A protein surface crowded with charges is an awkward thing to bind. Acylphosphatase presents such a site, where a helix runs beside a β-sheet and acidic and basic side chains mingle with a few hydrophobic ones. A binder has to cover nonpolar surface without taking water away from charges it cannot satisfy.

The target's sequence: MTSKRILHVIIHGRVQGVGFRAWTHHQAELHGLGGWVRNRRDGTVEAVFSGSDESIEAILKACRQGPRGAVVERIEPVEDAEGADPGSPFEVRATR

The starting binder, a nanobody of 112 residues: EVQLVESGGGLVQAGGSLRLSCVASGIIPSNAFLAWYRQPPGNERDWVATIFLGLTFYADSVKGRFTVSRDNAKNTLYLQMNSLEPEDTATYYCWDEDRKIWGQGTLVTVSS

Here is the predicted structure of the unmutated complex.
């Protein structure tokens, strides 16, 4: 087992009200990822993914498309100090 | 101990192009999470572009004009900047997320 990567992103676009959080939860389960997803009050979706490089690549590719009804304009990686492993299982968190 | 050194900055006319390089003093793994940031004069450092494996991500302000790439054999990260505008004037930094290290920066000045 090599290193576990923790990635924090802000997803911009028409991403709220389209089932993005539930869809992301399902994708994270499919790829064996820990972390969390939540809506933000500014209209974006915030996510933390924890897992292998391969799983993170897969969920980032999926998130570029998003669920039906979503329009993903960009995925912005965040460099902040939220580097602690959020653990498993992947969860949907309250809007912030 | 790995160090990142940016180069390729300079003075360029609006509409022009530059290619920035960021050379690492040691081997950067192919799965490294690498990015470019920039700091306009008197402002905070802003994210520009990220490369992770085969995926690239861009800030809205540079999308379609800038291209991030890497050459693993040369331990080098590149930023190709086309259609430069005066608002692209900044010191550009490369960033290795895994090692939490910044380069020293290279100044890009775009004149109108």
């Amino acid at each position: 087992m090599t290193s576990k990567r923790i990635l924090h992103v802000i997803i911009h676009g028409r991403v709220q009200g389209v089932g993005f959080r539930a869809w992301t939860h399902h994708q994270a389960e499919l790829h064996g990822l820990g972390g969390w997803v939540r809506n933000r009050r500014d209209g974006t979706v915030e996510a933390v993914f924890s897992g292998s490089d391969e799983s993170i690549e897969a969920i980032l590719k999926a998130c570029r498309q998003g669920p039906r009804g979503a329009v993903v304009e960009r995925i912005e990686p965040v460099e902040d100090a939220e580097g602690a492993d959020p653990g498993s299982p992947f969860e949907v968190r309250a809007t912030r | 101990e790995v160090q990142l050194v940016e180069s390729g900055g300079g003075l360029v006319q609006a509409g022009g192009s530059l290619r920035l390089s960021c050379v690492a003093s040691g081997i950067i793994p192919s799965n490294a999470f690498l990015a470019w940031y920039r700091q306009p004069p008197g402002n905070e450092r802003d994210w520009v572009a990220t490369i992770f494996l085969g995926l690239t991500f861009y800030a809205d302000s540079v999308k379609g004009r800038f291209t991030v790439s890497r050459d693993n054999a040369k331990n080098t990260l590149y930023l190709q900047m086309n259609s430069l505008e005066p608002e692209d004037t900044a010191t550009y930094y490369c960033w290795d997320e895994d090692r939490k290290i910044w380069g020293q920066g290279t100044l890009v000045t775009v004149s109108s």

Residues are numbered sequentially along each chain, with no antibody numbering scheme. All structures and binding outcomes here come from computation, not from measurement. Each variant carries one mutation and is compared with the reference, the best design up to that point. The first reference is the starting nanobody, which has no reliably predicted position on the target.

## Phe52Gln

With Phe52Gln, the binder likely ranks below the reference. This mutation in CDR2, the second of the nanobody's three binding loops, trades an aromatic ring for a polar amide. Neither version docks convincingly, so no contact can be blamed.

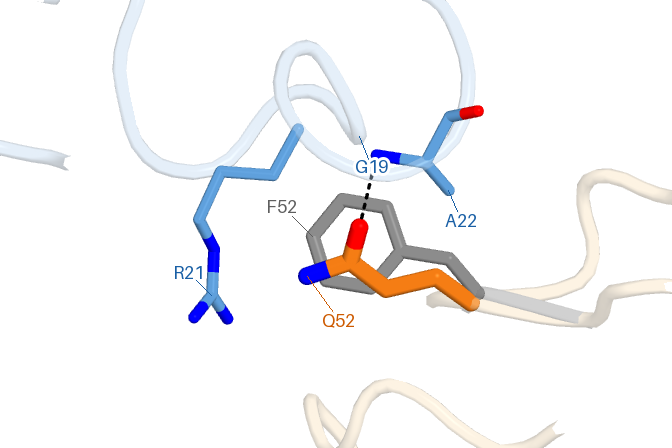
Phe52Gln near target Gly19, Arg21 and Ala22, with the old binder laid onto the new pose, the old side chain in gray, the new one in orange and target residues in blue. The close-ups each come from a single predicted structure, whose polar contacts are dashed; the text goes by what most predictions agree on, which may be fewer bonds.

## Phe52Pro

The Phe52Pro variant is predicted to bind more weakly than the reference. Proline removes the aromatic ring and restricts the backbone, and either change could matter. With the placement still uncertain, the two cannot be separated.

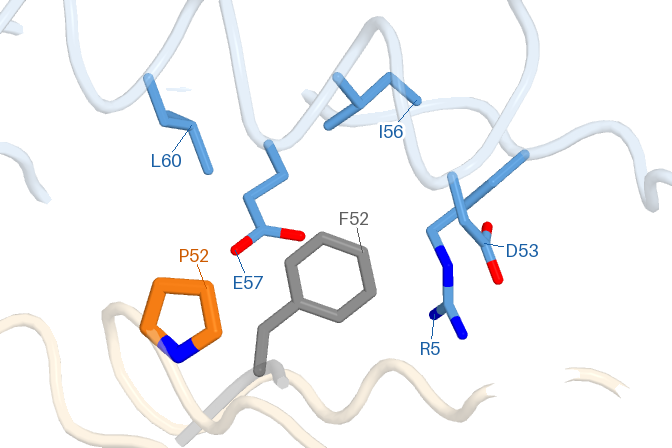
Phe52Pro with target Arg5, Asp53, Ile56, Glu57 and Leu60.

## Thr56Tyr

Thr56Tyr is expected to be about as effective a binder as the reference. The much larger side chain in CDR2 leaves the complex as poorly defined as before, and threonine stays.

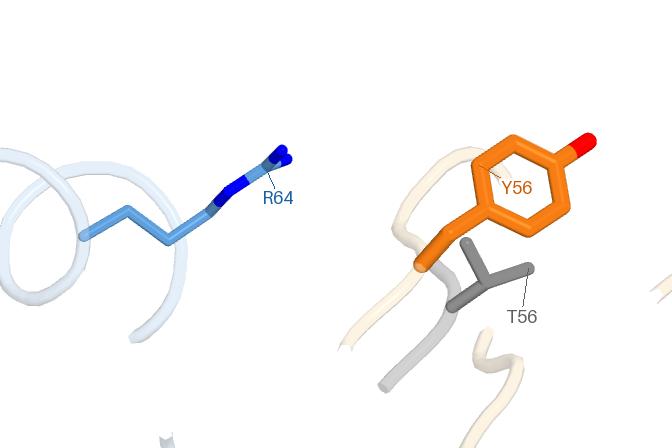
Thr56Tyr beside target Arg64.

## Glu97Leu

The computed outcome of Glu97Leu is an improvement in binding, and this variant becomes the reference. The nanobody now has a credible pose, in which Leu97 of CDR3 grazes the target's Leu7, Pro77 and Val78.

Such light contact seems too little to explain the gain alone. The target's acidic Glu79 is also nearby, so removing a negative charge may matter as much as adding a hydrophobic side chain.

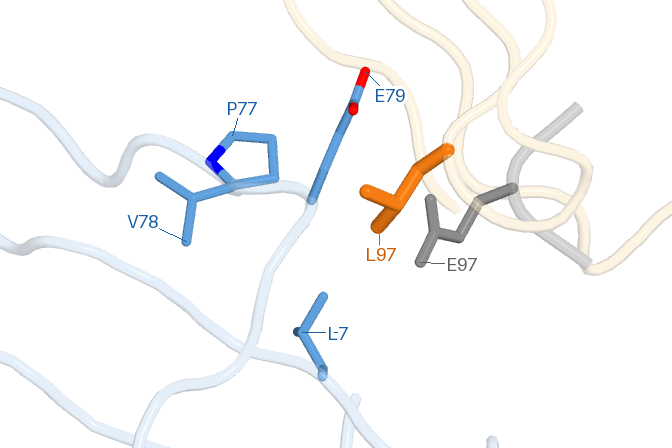
Glu97Leu with target Leu7, Pro77, Val78 and Glu79.

## Leu53Tyr

Leu53Tyr is judged worse than the reference in predicted binding. The binder's Leu53, in CDR2, rests against Glu57 on the target helix, but with tyrosine the pose becomes unreliable. The long, rigid ring may not fit where a branched leucine does.

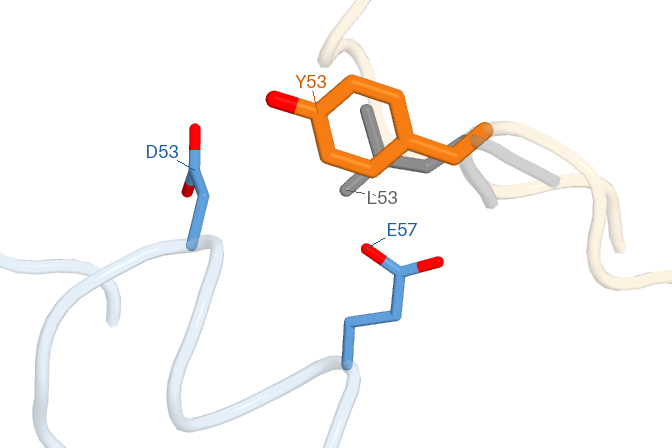
Leu53Tyr beside target Asp53 and Glu57.

## Phe52Gln with Leu97 in place

With Phe52Gln on the current reference, the binder likely ranks far lower. This time there are contacts to read: Phe52 nestles against the target's Arg5, Asp53, Ile56, Glu57 and Leu60, spanning strand and helix. With glutamine, no dependable pose remains.

Even charged residues have nonpolar stems. A flat ring can cover these along with the isoleucine and leucine, which a flexible amide probably does poorly.

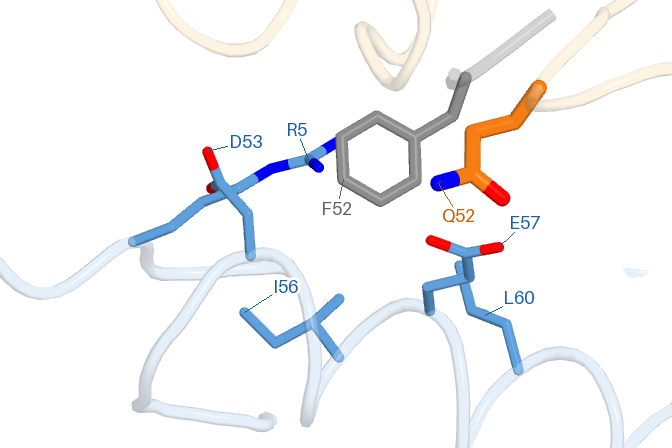
Phe52Gln among target Arg5, Asp53, Ile56, Glu57 and Leu60.

## Gly54Ser

The Gly54Ser variant is modelled as binding tighter than the reference, and replaces it. Gly54 in CDR2 only brushes the target's Glu57, whereas serine hydrogen bonds to it through both backbone and side chain.

Elsewhere, the binder's Tyr37 loses a hydrogen bond to the backbone of target Pro77, and its Trp47 slips off target Glu76. The firmer hold on the helix appears to outweigh these losses.

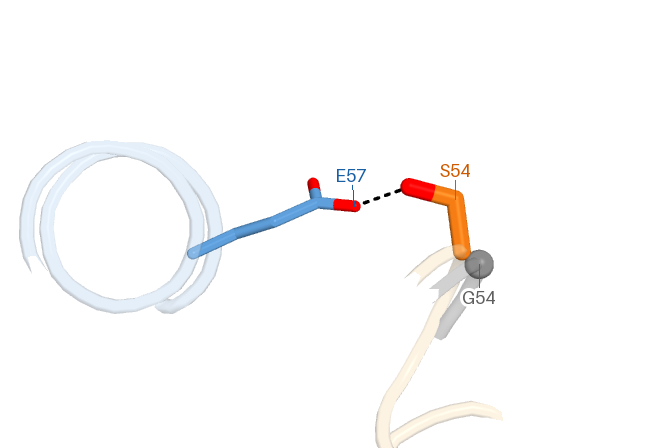
Gly54Ser beside target Glu57.

## Tyr58Asn

Tyr58Asn is predicted to be roughly as good a binder as the reference, and is not carried forward. This CDR2 tyrosine has no persistent contact with the target, and asparagine merely skims the target's Glu73. The neighboring Phe57 picks up contact with target Leu60, to no evident benefit. Position 58 seems peripheral.

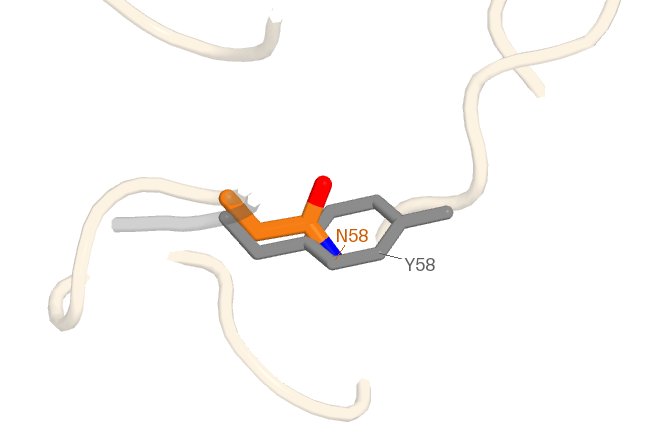
Tyr58Asn, with no target residue close enough to be drawn.

## Phe57Leu

The predicted effect of Phe57Leu is better engagement of the target, making this the new reference. Phe57 in CDR2 lies against the target's Ile75, while leucine reaches both Ile75 and Arg64.

The framework also settles onto the target's strand: Tyr37 regains its hydrogen bond to the Pro77 backbone, and Trp47 meets Ile75 and Glu76. In exchange, the binder's Asn31, Phe52 and Leu55 give up packing against target Asp53, Leu60 and Glu57, respectively. The smaller side chain may let the whole nanobody sit more favorably.

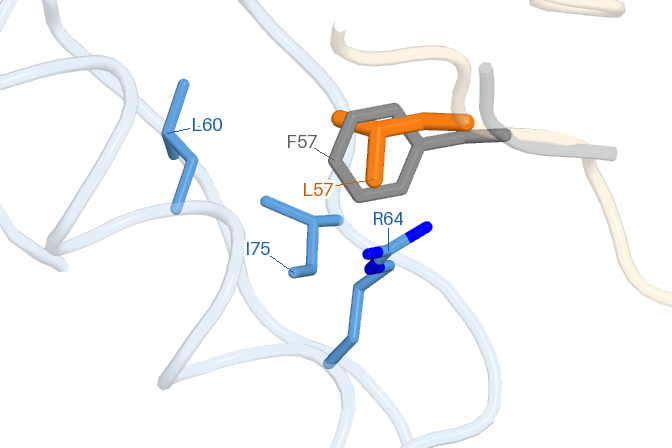
Phe57Leu with target Leu60, Arg64 and Ile75.

## Leu53Gly

Leu53Gly is judged far worse than the reference in computed binding. Leucine covers the target's Asp53 and Glu57, and glycine keeps only a faint contact with Glu57. In CDR3, Trp95 also parts from target Pro77. New contacts from the binder's Lys63 to the backbone of target Glu73, and from its Trp102 to target Glu79, do not compensate.

Glycine probably leaves a gap and loosens the loop. Since tyrosine also fares worse, this position seems to favor a medium-sized hydrophobic residue.

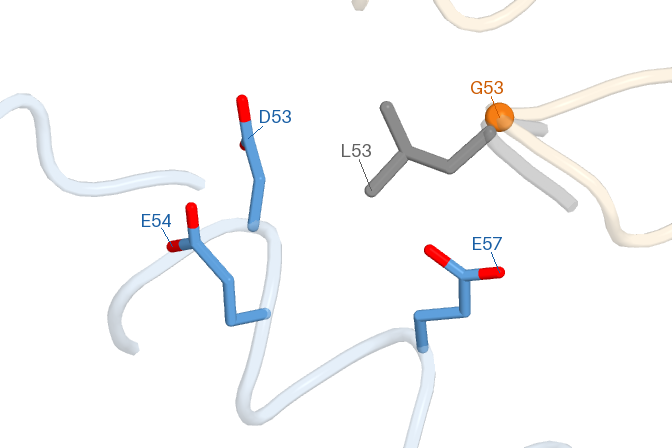
Leu53Gly beside target Asp53, Glu54 and Glu57.

## Ser54Lys

With Ser54Lys, the binder likely ranks above the reference, and the mutation is kept. In the reference, the serine side chain hydrogen bonds to the target's Glu57 and Lys61. Lysine drops those bonds and retains only the backbone bond to Glu57, while the binder's Leu97 gains contact with target Glu79.

The local contacts do not explain the gain. A positive charge may suit this acidic stretch of helix, although no salt bridge appears. What serine and lysine share, and glycine lacks, is the backbone hydrogen bond.

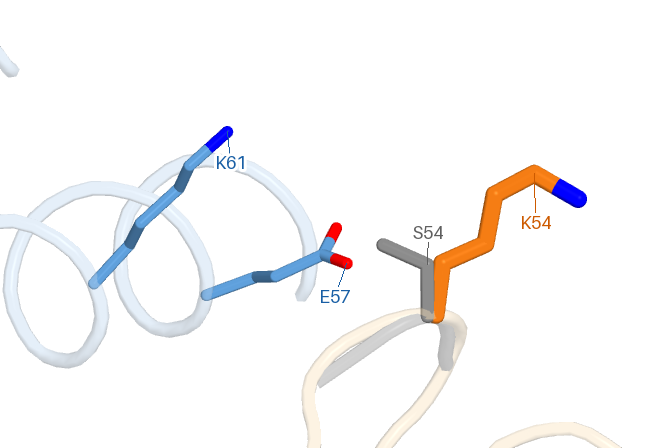
Ser54Lys beside target Glu57 and Lys61.

## Thr56Ser

The Thr56Ser variant and the reference are predicted to bind about equally, so threonine remains. The backbone of Thr56 hydrogen bonds to the target's Arg64, whereas serine makes only glancing contact. That bond seems to contribute little, or its loss is offset in a way the contacts do not show.

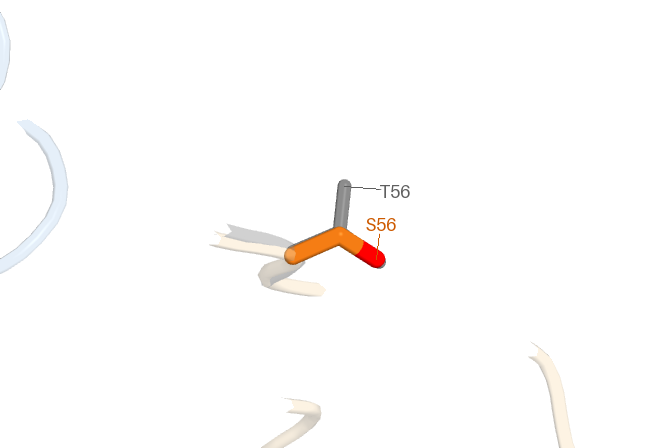
Thr56Ser, with no target residue near enough to appear.

## Phe52Asp

Phe52Asp is expected to be a far weaker binder than the reference. The ring's packing against target Arg5, Asp53, Ile56 and Glu57 gives way to a complex with no trustworthy pose. Aspartate removes hydrophobic bulk and would put a negative charge near two acidic residues, a cost that the nearby arginine apparently cannot repay.

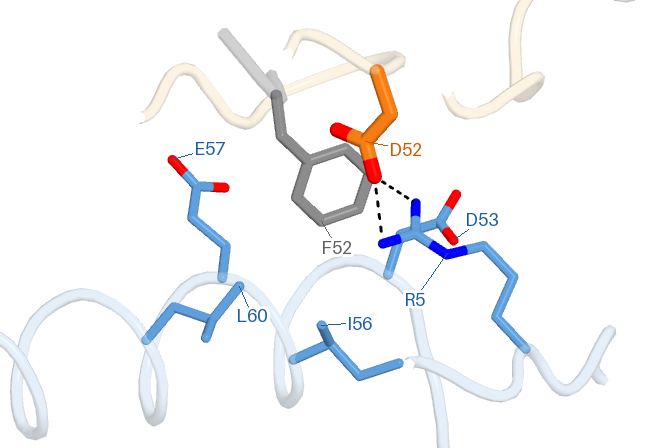
Phe52Asp among target Arg5, Asp53, Ile56, Glu57 and Leu60.

## Leu57Phe

The computed outcome of Leu57Phe, which restores the original residue, is a loss in binding. Phenylalanine keeps leucine's contacts with target Arg64 and Ile75 and adds Leu60, and the binder's Asn31 again packs against target Asp53. However, framework Trp47 lifts away from the target's Ile75, Glu76 and Pro77.

This mirrors Phe57Leu and supports the idea that a ring here keeps the framework from seating. More contact at the mutated residue need not mean a better interface.

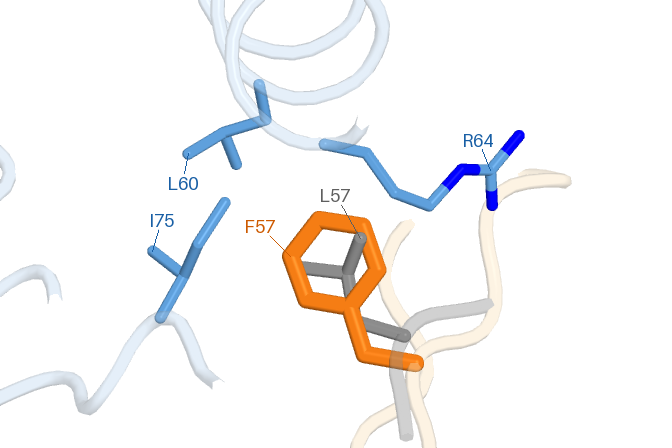
Leu57Phe with target Leu60, Arg64 and Ile75.

## Asn31Val

Asn31Val is judged far worse than the reference in predicted binding. Asn31 in CDR1 hydrogen bonds to target Arg5 through its backbone and to target Asp53 through its side chain. Valine keeps only the first bond, plausibly leaving the aspartate beside a nonpolar group with no partner.

Farther away, the binder's Asp60 loses its backbone pairing with target Glu73, and Leu97 leaves target Glu79, though Trp102 gains a hydrogen bond to that glutamate.

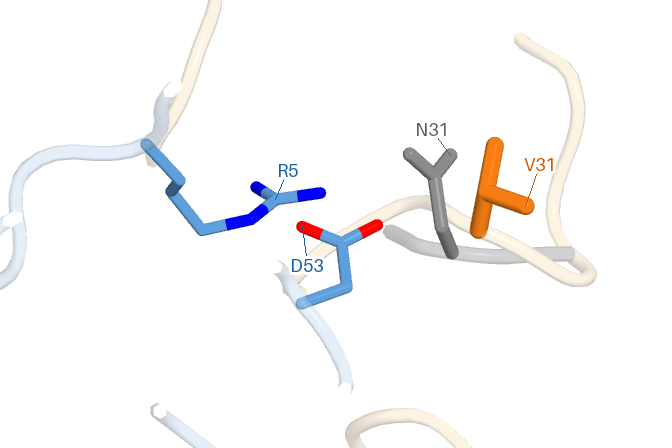
Asn31Val beside target Arg5 and Asp53.

## Phe52Leu

With Phe52Leu, the binder likely ranks far below the reference. Leucine only grazes the target residues that phenylalanine presses against, along with Leu60. The binder's Asn31 and Phe33 gain packing on target Asp53 and Arg5, respectively. However, Thr56 loses its bond to target Arg64, Leu57 leaves target Ile75, and Asp60 loses its pairing with target Glu73.

Hydrophobicity alone appears insufficient. As glutamine, proline and aspartate also fare worse, the ring's size and flat shape are probably what count.

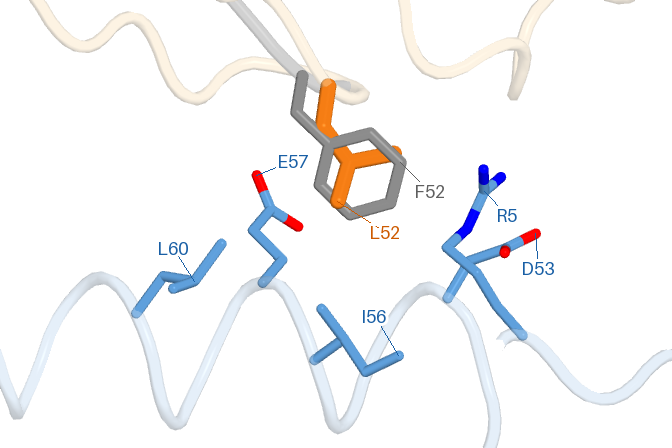
Phe52Leu among target Arg5, Asp53, Ile56, Glu57 and Leu60.

## What this target wants

The best design overall carries Gly54Lys (reached through serine), Phe57Leu and Glu97Leu. It is predicted to bind far better than the starting nanobody, with a confidently modelled interface.

Its sequence: EVQLVESGGGLVQAGGSLRLSCVASGIIPSNAFLAWYRQPPGNERDWVATIFLKLTLYADSVKGRFTVSRDNAKNTLYLQMNSLEPEDTATYYCWDLDRKIWGQGTLVTVSS

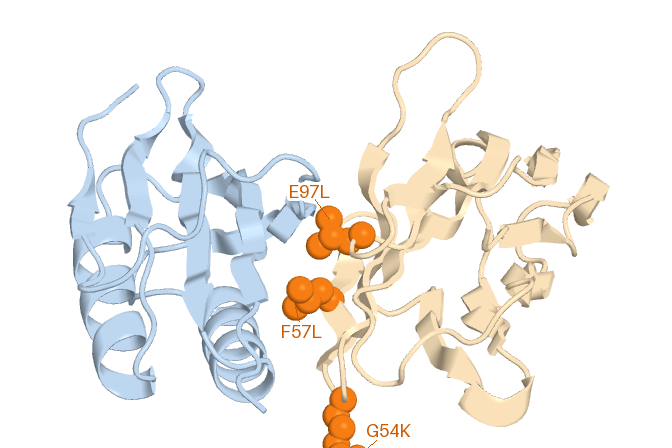
The whole final complex, with the target in pale blue, the binder in pale orange and side chains that differ from the start as orange spheres.

The predictions favor a binder that lays CDR2 along the target helix. Phenylalanine at binder position 52 anchors it, and every replacement tried ranks lower. Position 53 favors leucine over both glycine and tyrosine. Position 54 does best with lysine, its backbone bonded to target Glu57, while position 31 favors a hydrogen-bonding asparagine facing target Asp53. Positions 56 and 58 tolerate the changes tried.

Along the target's strand, the predictions favor leucine at binder position 57, apparently letting framework Trp47 and Tyr37 settle against the stretch from Arg74 to Pro77. Leucine is also preferred to glutamate at position 97, near target Glu79. Other contacts are modelled but untested by mutation: the binder's Phe33, Leu55 and Trp95 add packing, and its Asp98 forms a salt bridge with target Arg5.

The changes to avoid, by these predictions, are acidic side chains at binder positions 52 and 97, the loss of bulk at 52 or 53, aromatic rings at 53 or 57, and a nonpolar replacement for Asn31.